Scientist: How does a nanobody grip a surface made largely of greasy helical side chains, alongside a strand whose backbone offers hydrogen bonds? That is the problem at this site on a DJ-1/PfpI family protein from Brachyspira intermedia.

The target sequence is: MIKYFVDNNLTIGAICHGQQTLISAKVLEGKDATCYIGIRDDLMNAKANYKDEKVVVCGNIITSRCPDDLPYFAKEIIKKLK

The starting nanobody is: QVQLVESGGGSVQAGGSLRLSCAASGNLRNILLVGWFRQGPGKEREGVASILIEFGVPYYTDSVKGRFTISQDNAKNTIYLQMNSLKPEDTAMYFCAGVEYELIEGVLVFRKPYWGRGTQVTVSS

Predicted complex (target, then binder):
Amino acid sequence: MIKYFVDNNLTIGAICHGQQTLISAKVLEGKDATCYIGIRDDLMNAKANYKDEKVVVCGNIITSRCPDDLPYFAKEIIKKLK
Amino acid sequence: QVQLVESGGGSVQAGGSLRLSCAASGNLRNILLVGWFRQGPGKEREGVASILIEFGVPYYTDSVKGRFTISQDNAKNTIYLQMNSLKPEDTAMYFCAGVEYELIEGVLVFRKPYWGRGTQVTVSS
Repeated sequence: MIKYFVDNNLTIGAICHGQQTLISAKVLEGKDATCYIGIRDDLMNAKANYKDEKVVVCGNIITSRCPDDLPYFAKEIIKKLK
Repeated sequence: QVQLVESGGGSVQAGGSLRLSCAASGNLRNILLVGWFRQGPGKEREGVASILIEFGVPYYTDSVKGRFTISQDNAKNTIYLQMNSLKPEDTAMYFCAGVEYELIEGVLVFRKPYWGRGTQVTVSS
């Protein structure tokens, strides 16, 4: 299901642990992403390019580490609005 | 469904103030944020300010930081943009937008945002 949304260019957000669903959908290989520190190894094992940043944008996928990063996540969501 | 109606636009001289209102109605349960956007003559639409609804956390683009203030009145489902120290370059059609998300298996899926019809702000020197 999530792979369908990614493939159809919907804006996808994951904060903290939501990236686990993206890992399971196999949509992160070769893509820049961040996540909650506790699943960093899972993200790296999925062949994503881990970035320790408040928000990471890679195409239609936007990721953040934790709820404290929500303002930065929201800023990037706003930029996707046209 | 969500409807957004902007008001409060008008003409002012440089240095003046205006307060824009964005009245929201409908099912607001999954609105992550409400933002103000503007489109000047011959320019692309750009974000101006936004607020995270659940947390009240504001964001401002650099060109308006310190001059504009976004706020919310949850009792009236209204988001305000107080615009002070207005400059001619602030002249634009101002739009309110609501960003709705769908939570699917722990992932936020964002569809097309809700847009208001806009309100004109004209700042003359």

Colleague: All structures and binding effects here are computed predictions, not laboratory measurements. Numbering runs sequentially along each chain rather than by an antibody scheme. Each variant is compared with its parent, the best design so far.

Scientist: Take L52M/E105T/F110S. In CDR2, Leu52 touches target Leu70, Pro71 and Ala74. In CDR3, Glu105 makes a backbone hydrogen bond to target Thr21, while Phe110 pairs backbones with target Thr11 and contacts Thr11, Phe73 and Ile77. Keep, cut, or indifferent?

Colleague: Cut; predicted binding worsens sharply. The hydrogen bonds survive, but Met52 loses Pro71 and Ser110 loses all its packing. Although binder Leu33 picks up Ile77, a small polar serine probably leaves that greasy patch poorly covered.

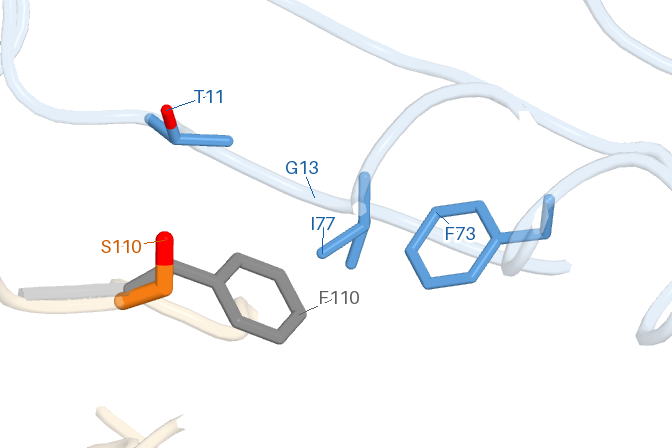
F110S near target Thr11, Phe73 and Ile77, with the old side chain gray, the new one orange and target residues blue. These views use one predicted model apiece and draw its polar contacts as dashes; the text follows the consensus of the predictions, so the two can differ.

Scientist: Is E105D/L108Y/F110L something I'd regret ordering? Besides those two positions, it changes CDR3's Leu108, which pairs backbones with target Gly13 and lies against Gly13 and Phe73.

Colleague: No, it improves predicted binding and becomes the parent. The hydrogen bonds persist, Asp105 adds packing against Thr21, and Leu110 still covers Thr11 and Ile77. Neither Tyr108 nor Leu110 touches Phe73, but binder Leu33 gains Ile77 and binder Val57 gains Leu70. The nanobody may settle better against the helix.

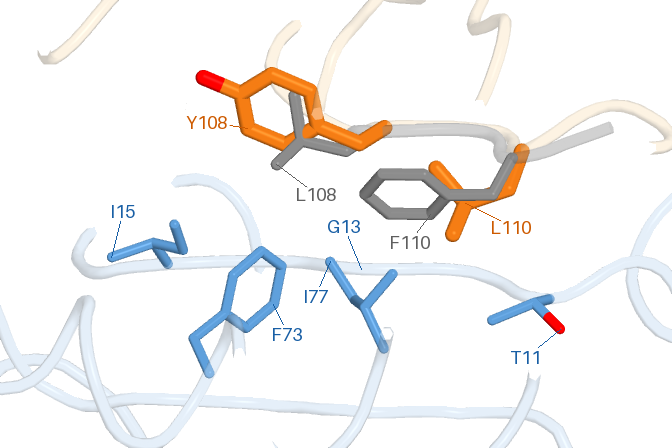
F110L and L108Y near target Thr11, Gly13, Phe73 and Ile77.

Scientist: In CDR3, Arg111 grazes target Phe5 and Leu10, and Pro113 rests on target Leu81. Is R111L/P113N tighter or looser than the parent?

Colleague: Tighter, by prediction, so both replacements carry forward. Leu111 only brushes Leu10, and Asn113 still meets Leu81. Such similar contacts don't explain the gain.

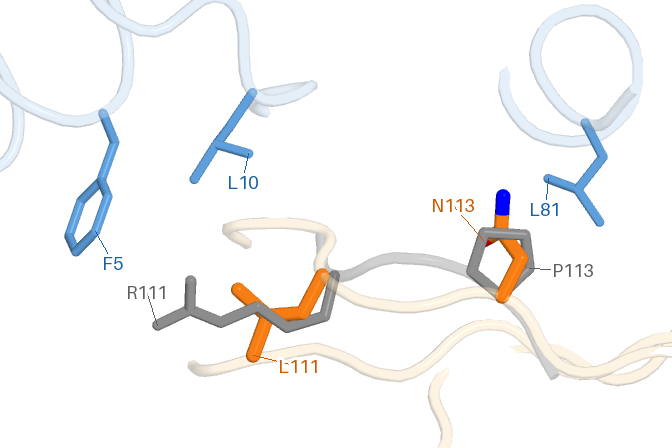
P113N and R111L near target Phe5, Leu10 and Leu81.

Scientist: State how V57A/L110F alters the interaction. CDR2's Val57 touches target Leu70 and Pro71, and Leu110 covers target Thr11 and Ile77.

Colleague: The predicted interaction is greatly diminished. Phe110 adds Phe73, but Ala57 has no lasting contact. Losing valine's hydrophobic cover may matter, as may the bulkier ring.

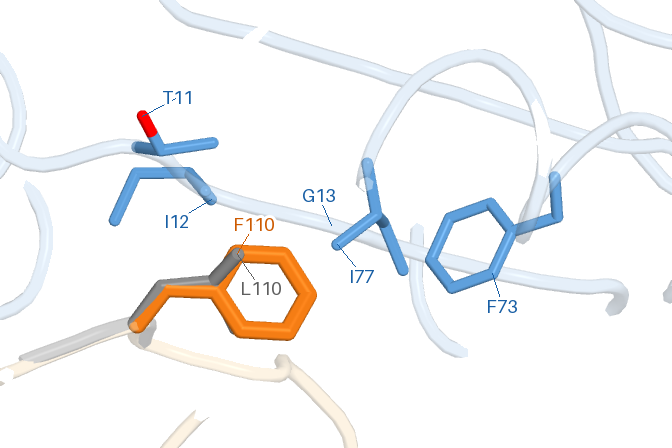
L110F near target Thr11, Phe73 and Ile77.

Scientist: Following Y108L/L110F/L111R, how does the binder compare? The parent's residues there meet target Gly13, Thr11 and Ile77, and graze Leu10.

Colleague: It is predicted to bind worse. Leu108 and Phe110 both reach Phe73, Phe110 adds Ile12, and Arg111 meets Phe5. Meanwhile binder Val109 loses Leu10 and framework Trp115 loses target Lys82, so the new packing may cost fit elsewhere.

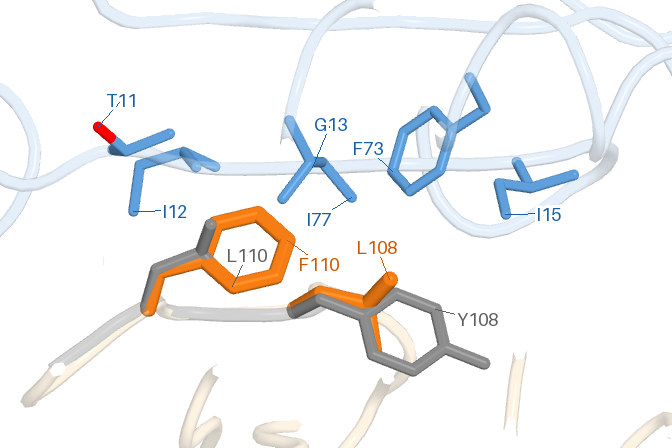
L110F and Y108L near target Thr11, Ile12, Gly13 and Phe73.

Scientist: Give me a call on S50D/D105W/L111A. CDR2's Ser50 sits against target Ile78, Asp105 holds target Thr21, and Leu111 brushes target Leu10.

Colleague: Cut; predicted binding falls steeply. Asp50 and Trp105 keep those partners, Ala111 loses touch, and binder Val57 and Trp115 let go of Leu70 and Leu81, respectively. A carboxylate pressed against isoleucine is a plausible cost, though it isn't tested alone.

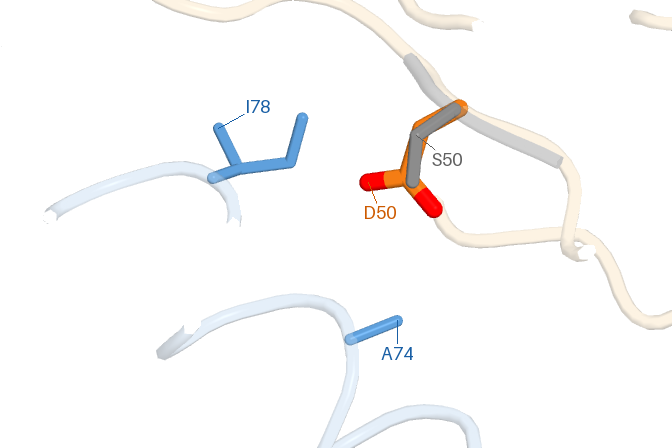
S50D near target Ala74 and Ile78.

Scientist: Would I regret Y59E/L110F? CDR2's Tyr59 lies along target Lys75, and Leu110 covers target Thr11 and Ile77.

Colleague: Probably; predicted binding gets worse. Glu59 forms a salt bridge with Lys75, and Phe110 reaches Phe73 again. The charge pair may barely repay the water it displaces, or the ring may be the liability.

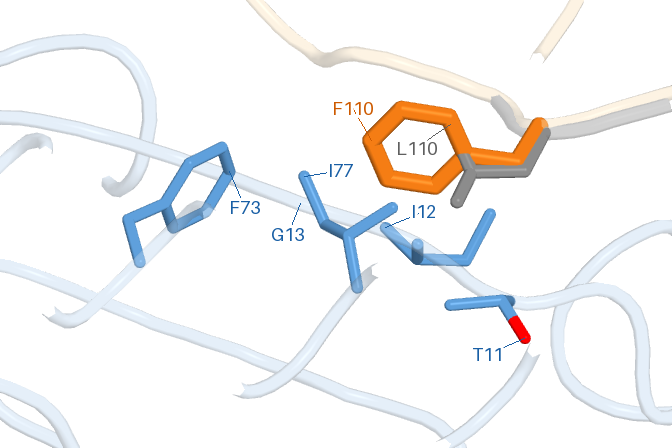
L110F near target Thr11, Ile12, Phe73 and Ile77.

Scientist: Is L33R/Y59N/V109F tighter or looser? CDR1's Leu33 contacts target Ala74, Ile77 and Ile78, Tyr59 meets target Lys75, and CDR3's Val109 nestles among target Phe5, Leu10 and Ile12.

Colleague: Much looser, as modelled. Arg33 finds no stable partner and Asn59 hardly reaches Lys75. Phe109 trades Leu10 for Met1 and Ile2, while binder Ile104 loses Ile2 and Phe5. Arginine likely suits the greasy helix poorly, and the ring may displace its neighbor.

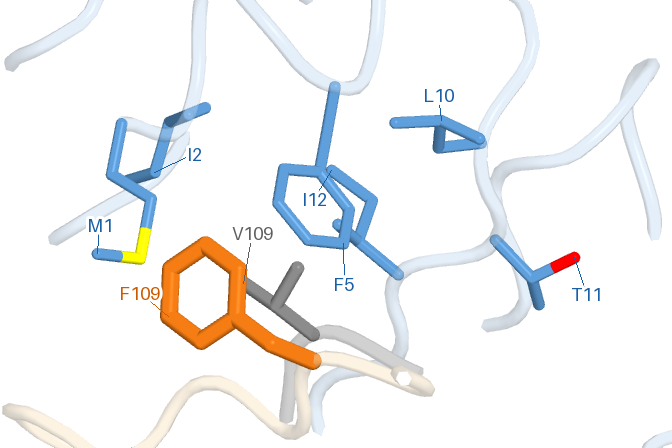
V109F near target Met1, Ile2, Phe5, Leu10 and Ile12.

Scientist: State what L33H/Y59W/L110D does. Leu33 and Tyr59 have those same helix contacts, and Leu110 pairs backbones with target Thr11 while covering Ile77.

Colleague: The predicted interaction is severely diminished, and the nanobody shifts position. His33 keeps only Ala74, Trp59 moves to Pro71 and Tyr72, and Asp110 abandons its hydrogen bond and packing to touch Phe5. Binder Phe37, Ser50 and Val57 lose contacts too. Polar replacements for both leucines plausibly unseat the hydrophobic interface.

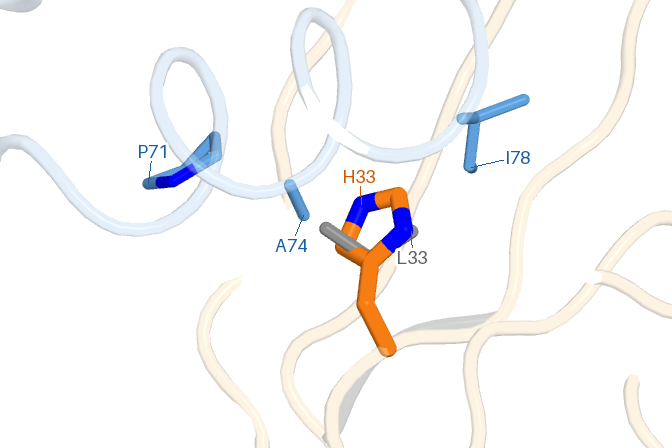
L33H near target Pro71, Ala74 and Ile78, with the old binder laid onto the new pose.

Scientist: How does the binder compare after V57A/D105E/N113P? The old residues touch target Leu70 and Pro71, Thr21, and Leu81, respectively.

Colleague: It is expected to bind worse. Glu105 and Pro113 keep their partners, but Ala57 retains only Leu70, and binder Tyr59 picks up Pro71. Alanine may again be too small, though the other replacements could contribute.

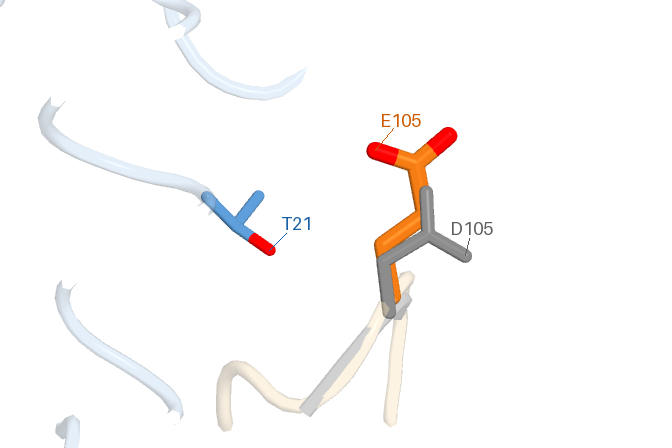
D105E beside target Thr21.

Scientist: Keep, cut, or indifferent on D105E/Y108L/L110F? Those positions currently hold target Thr21, Gly13, and Thr11 with Ile77.

Colleague: Cut; predicted binding worsens. These starting residues regain Phe73, but Glu105 stops packing on Thr21, binder Val57 loses Leu70, and binder Val109 loses Leu10. Reaching Phe73 seems not to repay those losses.

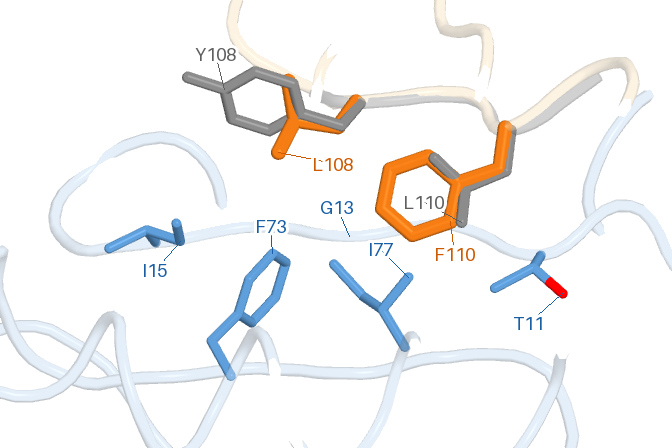
L110F and Y108L near target Thr11, Gly13, Phe73 and Ile77.

Scientist: Would I regret L32A/S50A/F55L? CDR1's Leu32 skims target Ile77, Ser50 meets target Ile78, and CDR2's Phe55 leans on target Leu70.

Colleague: Probably; predicted binding gets far worse. Ala32 loses its faint contact, while Ala50 and Leu55 keep theirs. That hardly accounts for so large a drop; perhaps the old residues support the loops' shapes.

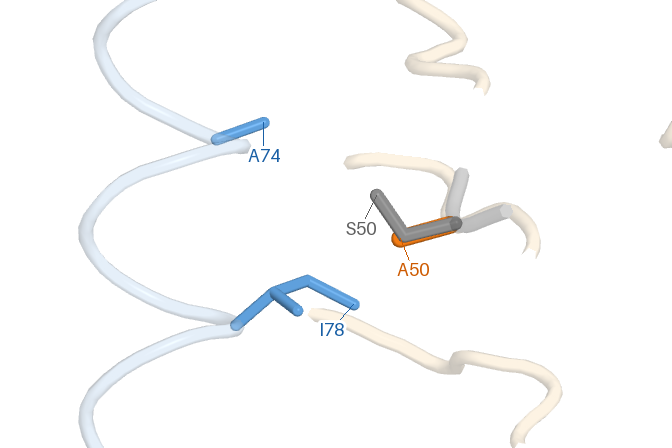
S50A near target Ala74 and Ile78.

Scientist: Is F55P/N113T tighter or looser? Phe55 touches target Leu70, and Asn113 touches target Leu81.

Colleague: Neither; predicted affinity roughly matches the parent, which stays. Both new residues keep those contacts, though binder Leu33 loses Ala74. Position 55 apparently needs no aromatic ring.

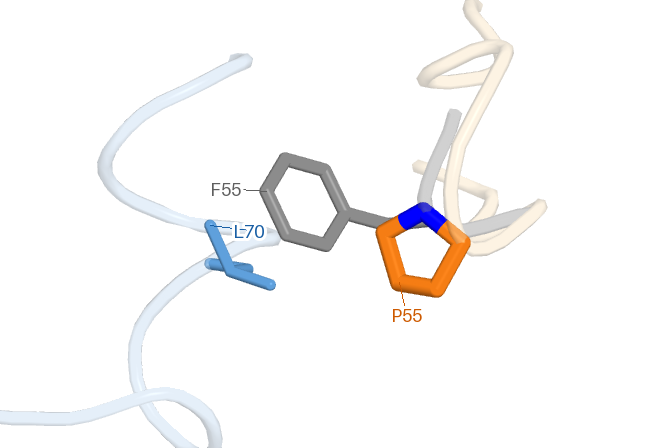
F55P beside target Leu70.

Scientist: State the effect of P58I/Y59V/L110M. CDR2's Pro58 grazes target Pro71, Tyr59 meets target Lys75, and Leu110 covers target Thr11 and Ile77.

Colleague: The predicted interaction is enhanced, making this the parent. Val59 touches Pro71 and Ile78 as well as Lys75, and Met110 preserves leucine's contacts and hydrogen bond. Ile58 makes no lasting contact, and binder Leu33 loses Ala74. Compact valine may fit the helix more closely, but no replacement can take sole credit.

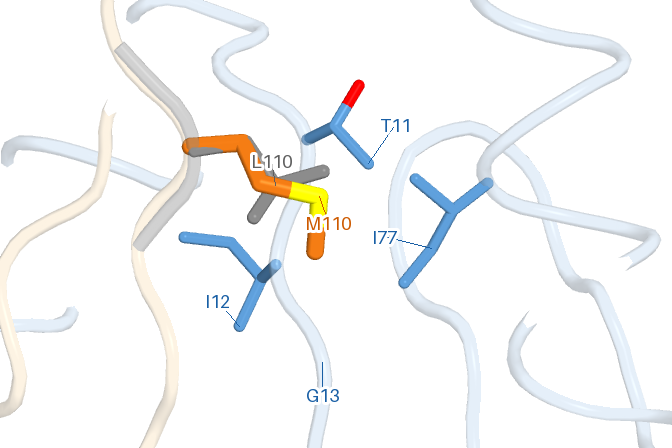
L110M near target Thr11, Ile12, Gly13 and Ile77.

Scientist: Following Y108G/M110W/L111F, how does the binder compare? Tyr108 lies on target Gly13, Met110 on target Thr11 and Ile77, and Leu111 brushes target Leu10.

Colleague: It is predicted to bind far worse. Gly108 keeps only its backbone bond. Trp110 adds Ile12, Gly13 and Phe73, and Phe111 packs against Phe5 and Leu10, yet binder Leu33 loses Ile77. Tryptophan may crowd the interface while glycine loosens the loop.

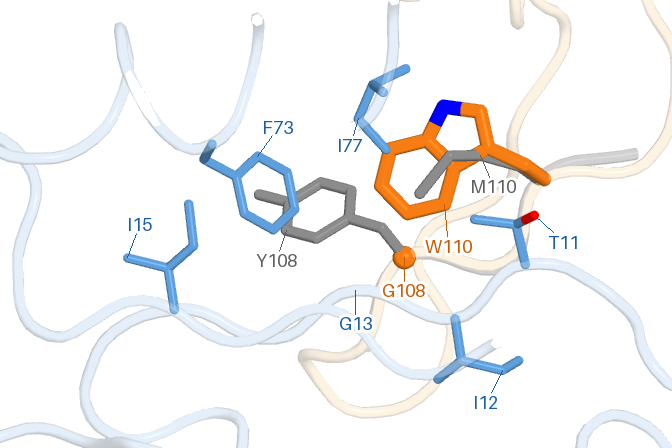
M110W and Y108G near target Thr11, Gly13, Phe73 and Ile77.

Scientist: Give me a call on L32V/I104V/V109L. Leu32 skims target Ile77, CDR3's Ile104 touches target Ile2 and Phe5, and Val109 meets target Phe5, Leu10 and Ile12.

Colleague: Cut; predicted binding worsens. Val32 loses contact, Val104 only grazes Ile2 and Thr21, and Leu109 loses Leu10, although binder Leu111 gains Phe5. Side-chain shape seems to matter here beyond greasiness alone.

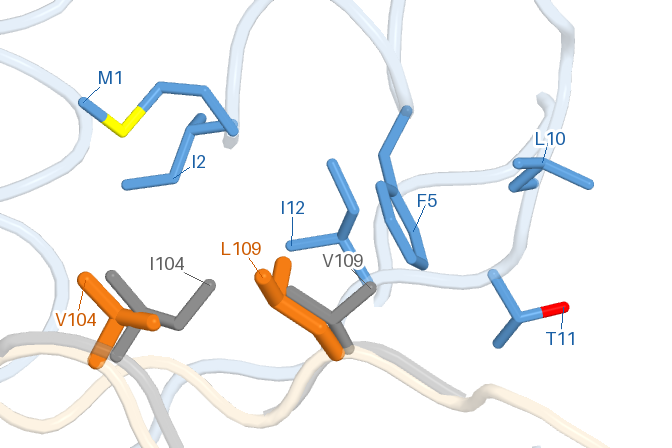
V109L and I104V near target Ile2, Phe5, Leu10 and Ile12.

Scientist: Which design comes out best overall?

Colleague: The one carrying P58I/Y59V/E105D/L108Y/F110M/R111L/P113N relative to the start. It is predicted to bind far better, with a confidently modelled interface.

Its sequence is: QVQLVESGGGSVQAGGSLRLSCAASGNLRNILLVGWFRQGPGKEREGVASILIEFGVIVYTDSVKGRFTISQDNAKNTIYLQMNSLKPEDTAMYFCAGVEYELIDGVYVMLKNYWGRGTQVTVSS

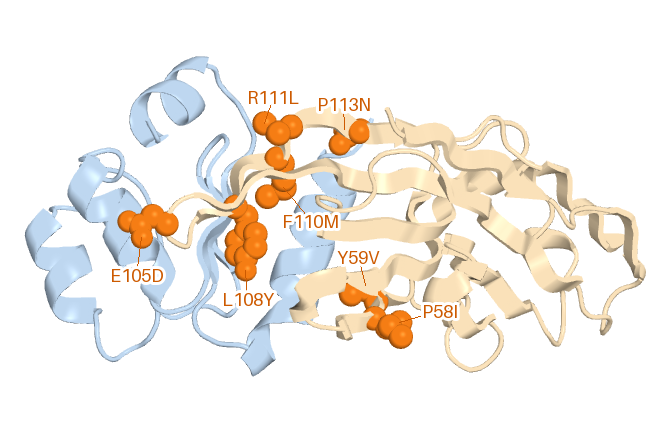
The final complex, with the target pale blue, the binder pale orange and side chains that differ from the start as orange spheres.

Scientist: So what does this target want from a binder?

Colleague: The predictions favor a CDR3 that pairs backbones with target Gly13 and Thr11 through positions 108 and 110, with well-fitted hydrophobic packing around it. Binder Ile104, Val107 and Val109 cover the patch around target Ile2, Phe5 and Ile12. Position 110 does best with leucine or methionine, accompanied by Tyr108 and Asp105.

Along the target helix from Leu70 to Ile78, they favor aliphatic Leu33, Leu52, Val57 and Val59, with a small neutral Ser50, while binder Phe37, Val99 and Trp115 cover target Leu81.

They disfavor variants with polar residues at 33 or 110, charge at 50, shorter side chains at 32, 57 or 104, or larger ones at 109. Extra contact with target Phe73 and a salt bridge to Lys75 bring no predicted gain in the variants that make them. Since replacements always come in groups, each single-position preference remains an inference.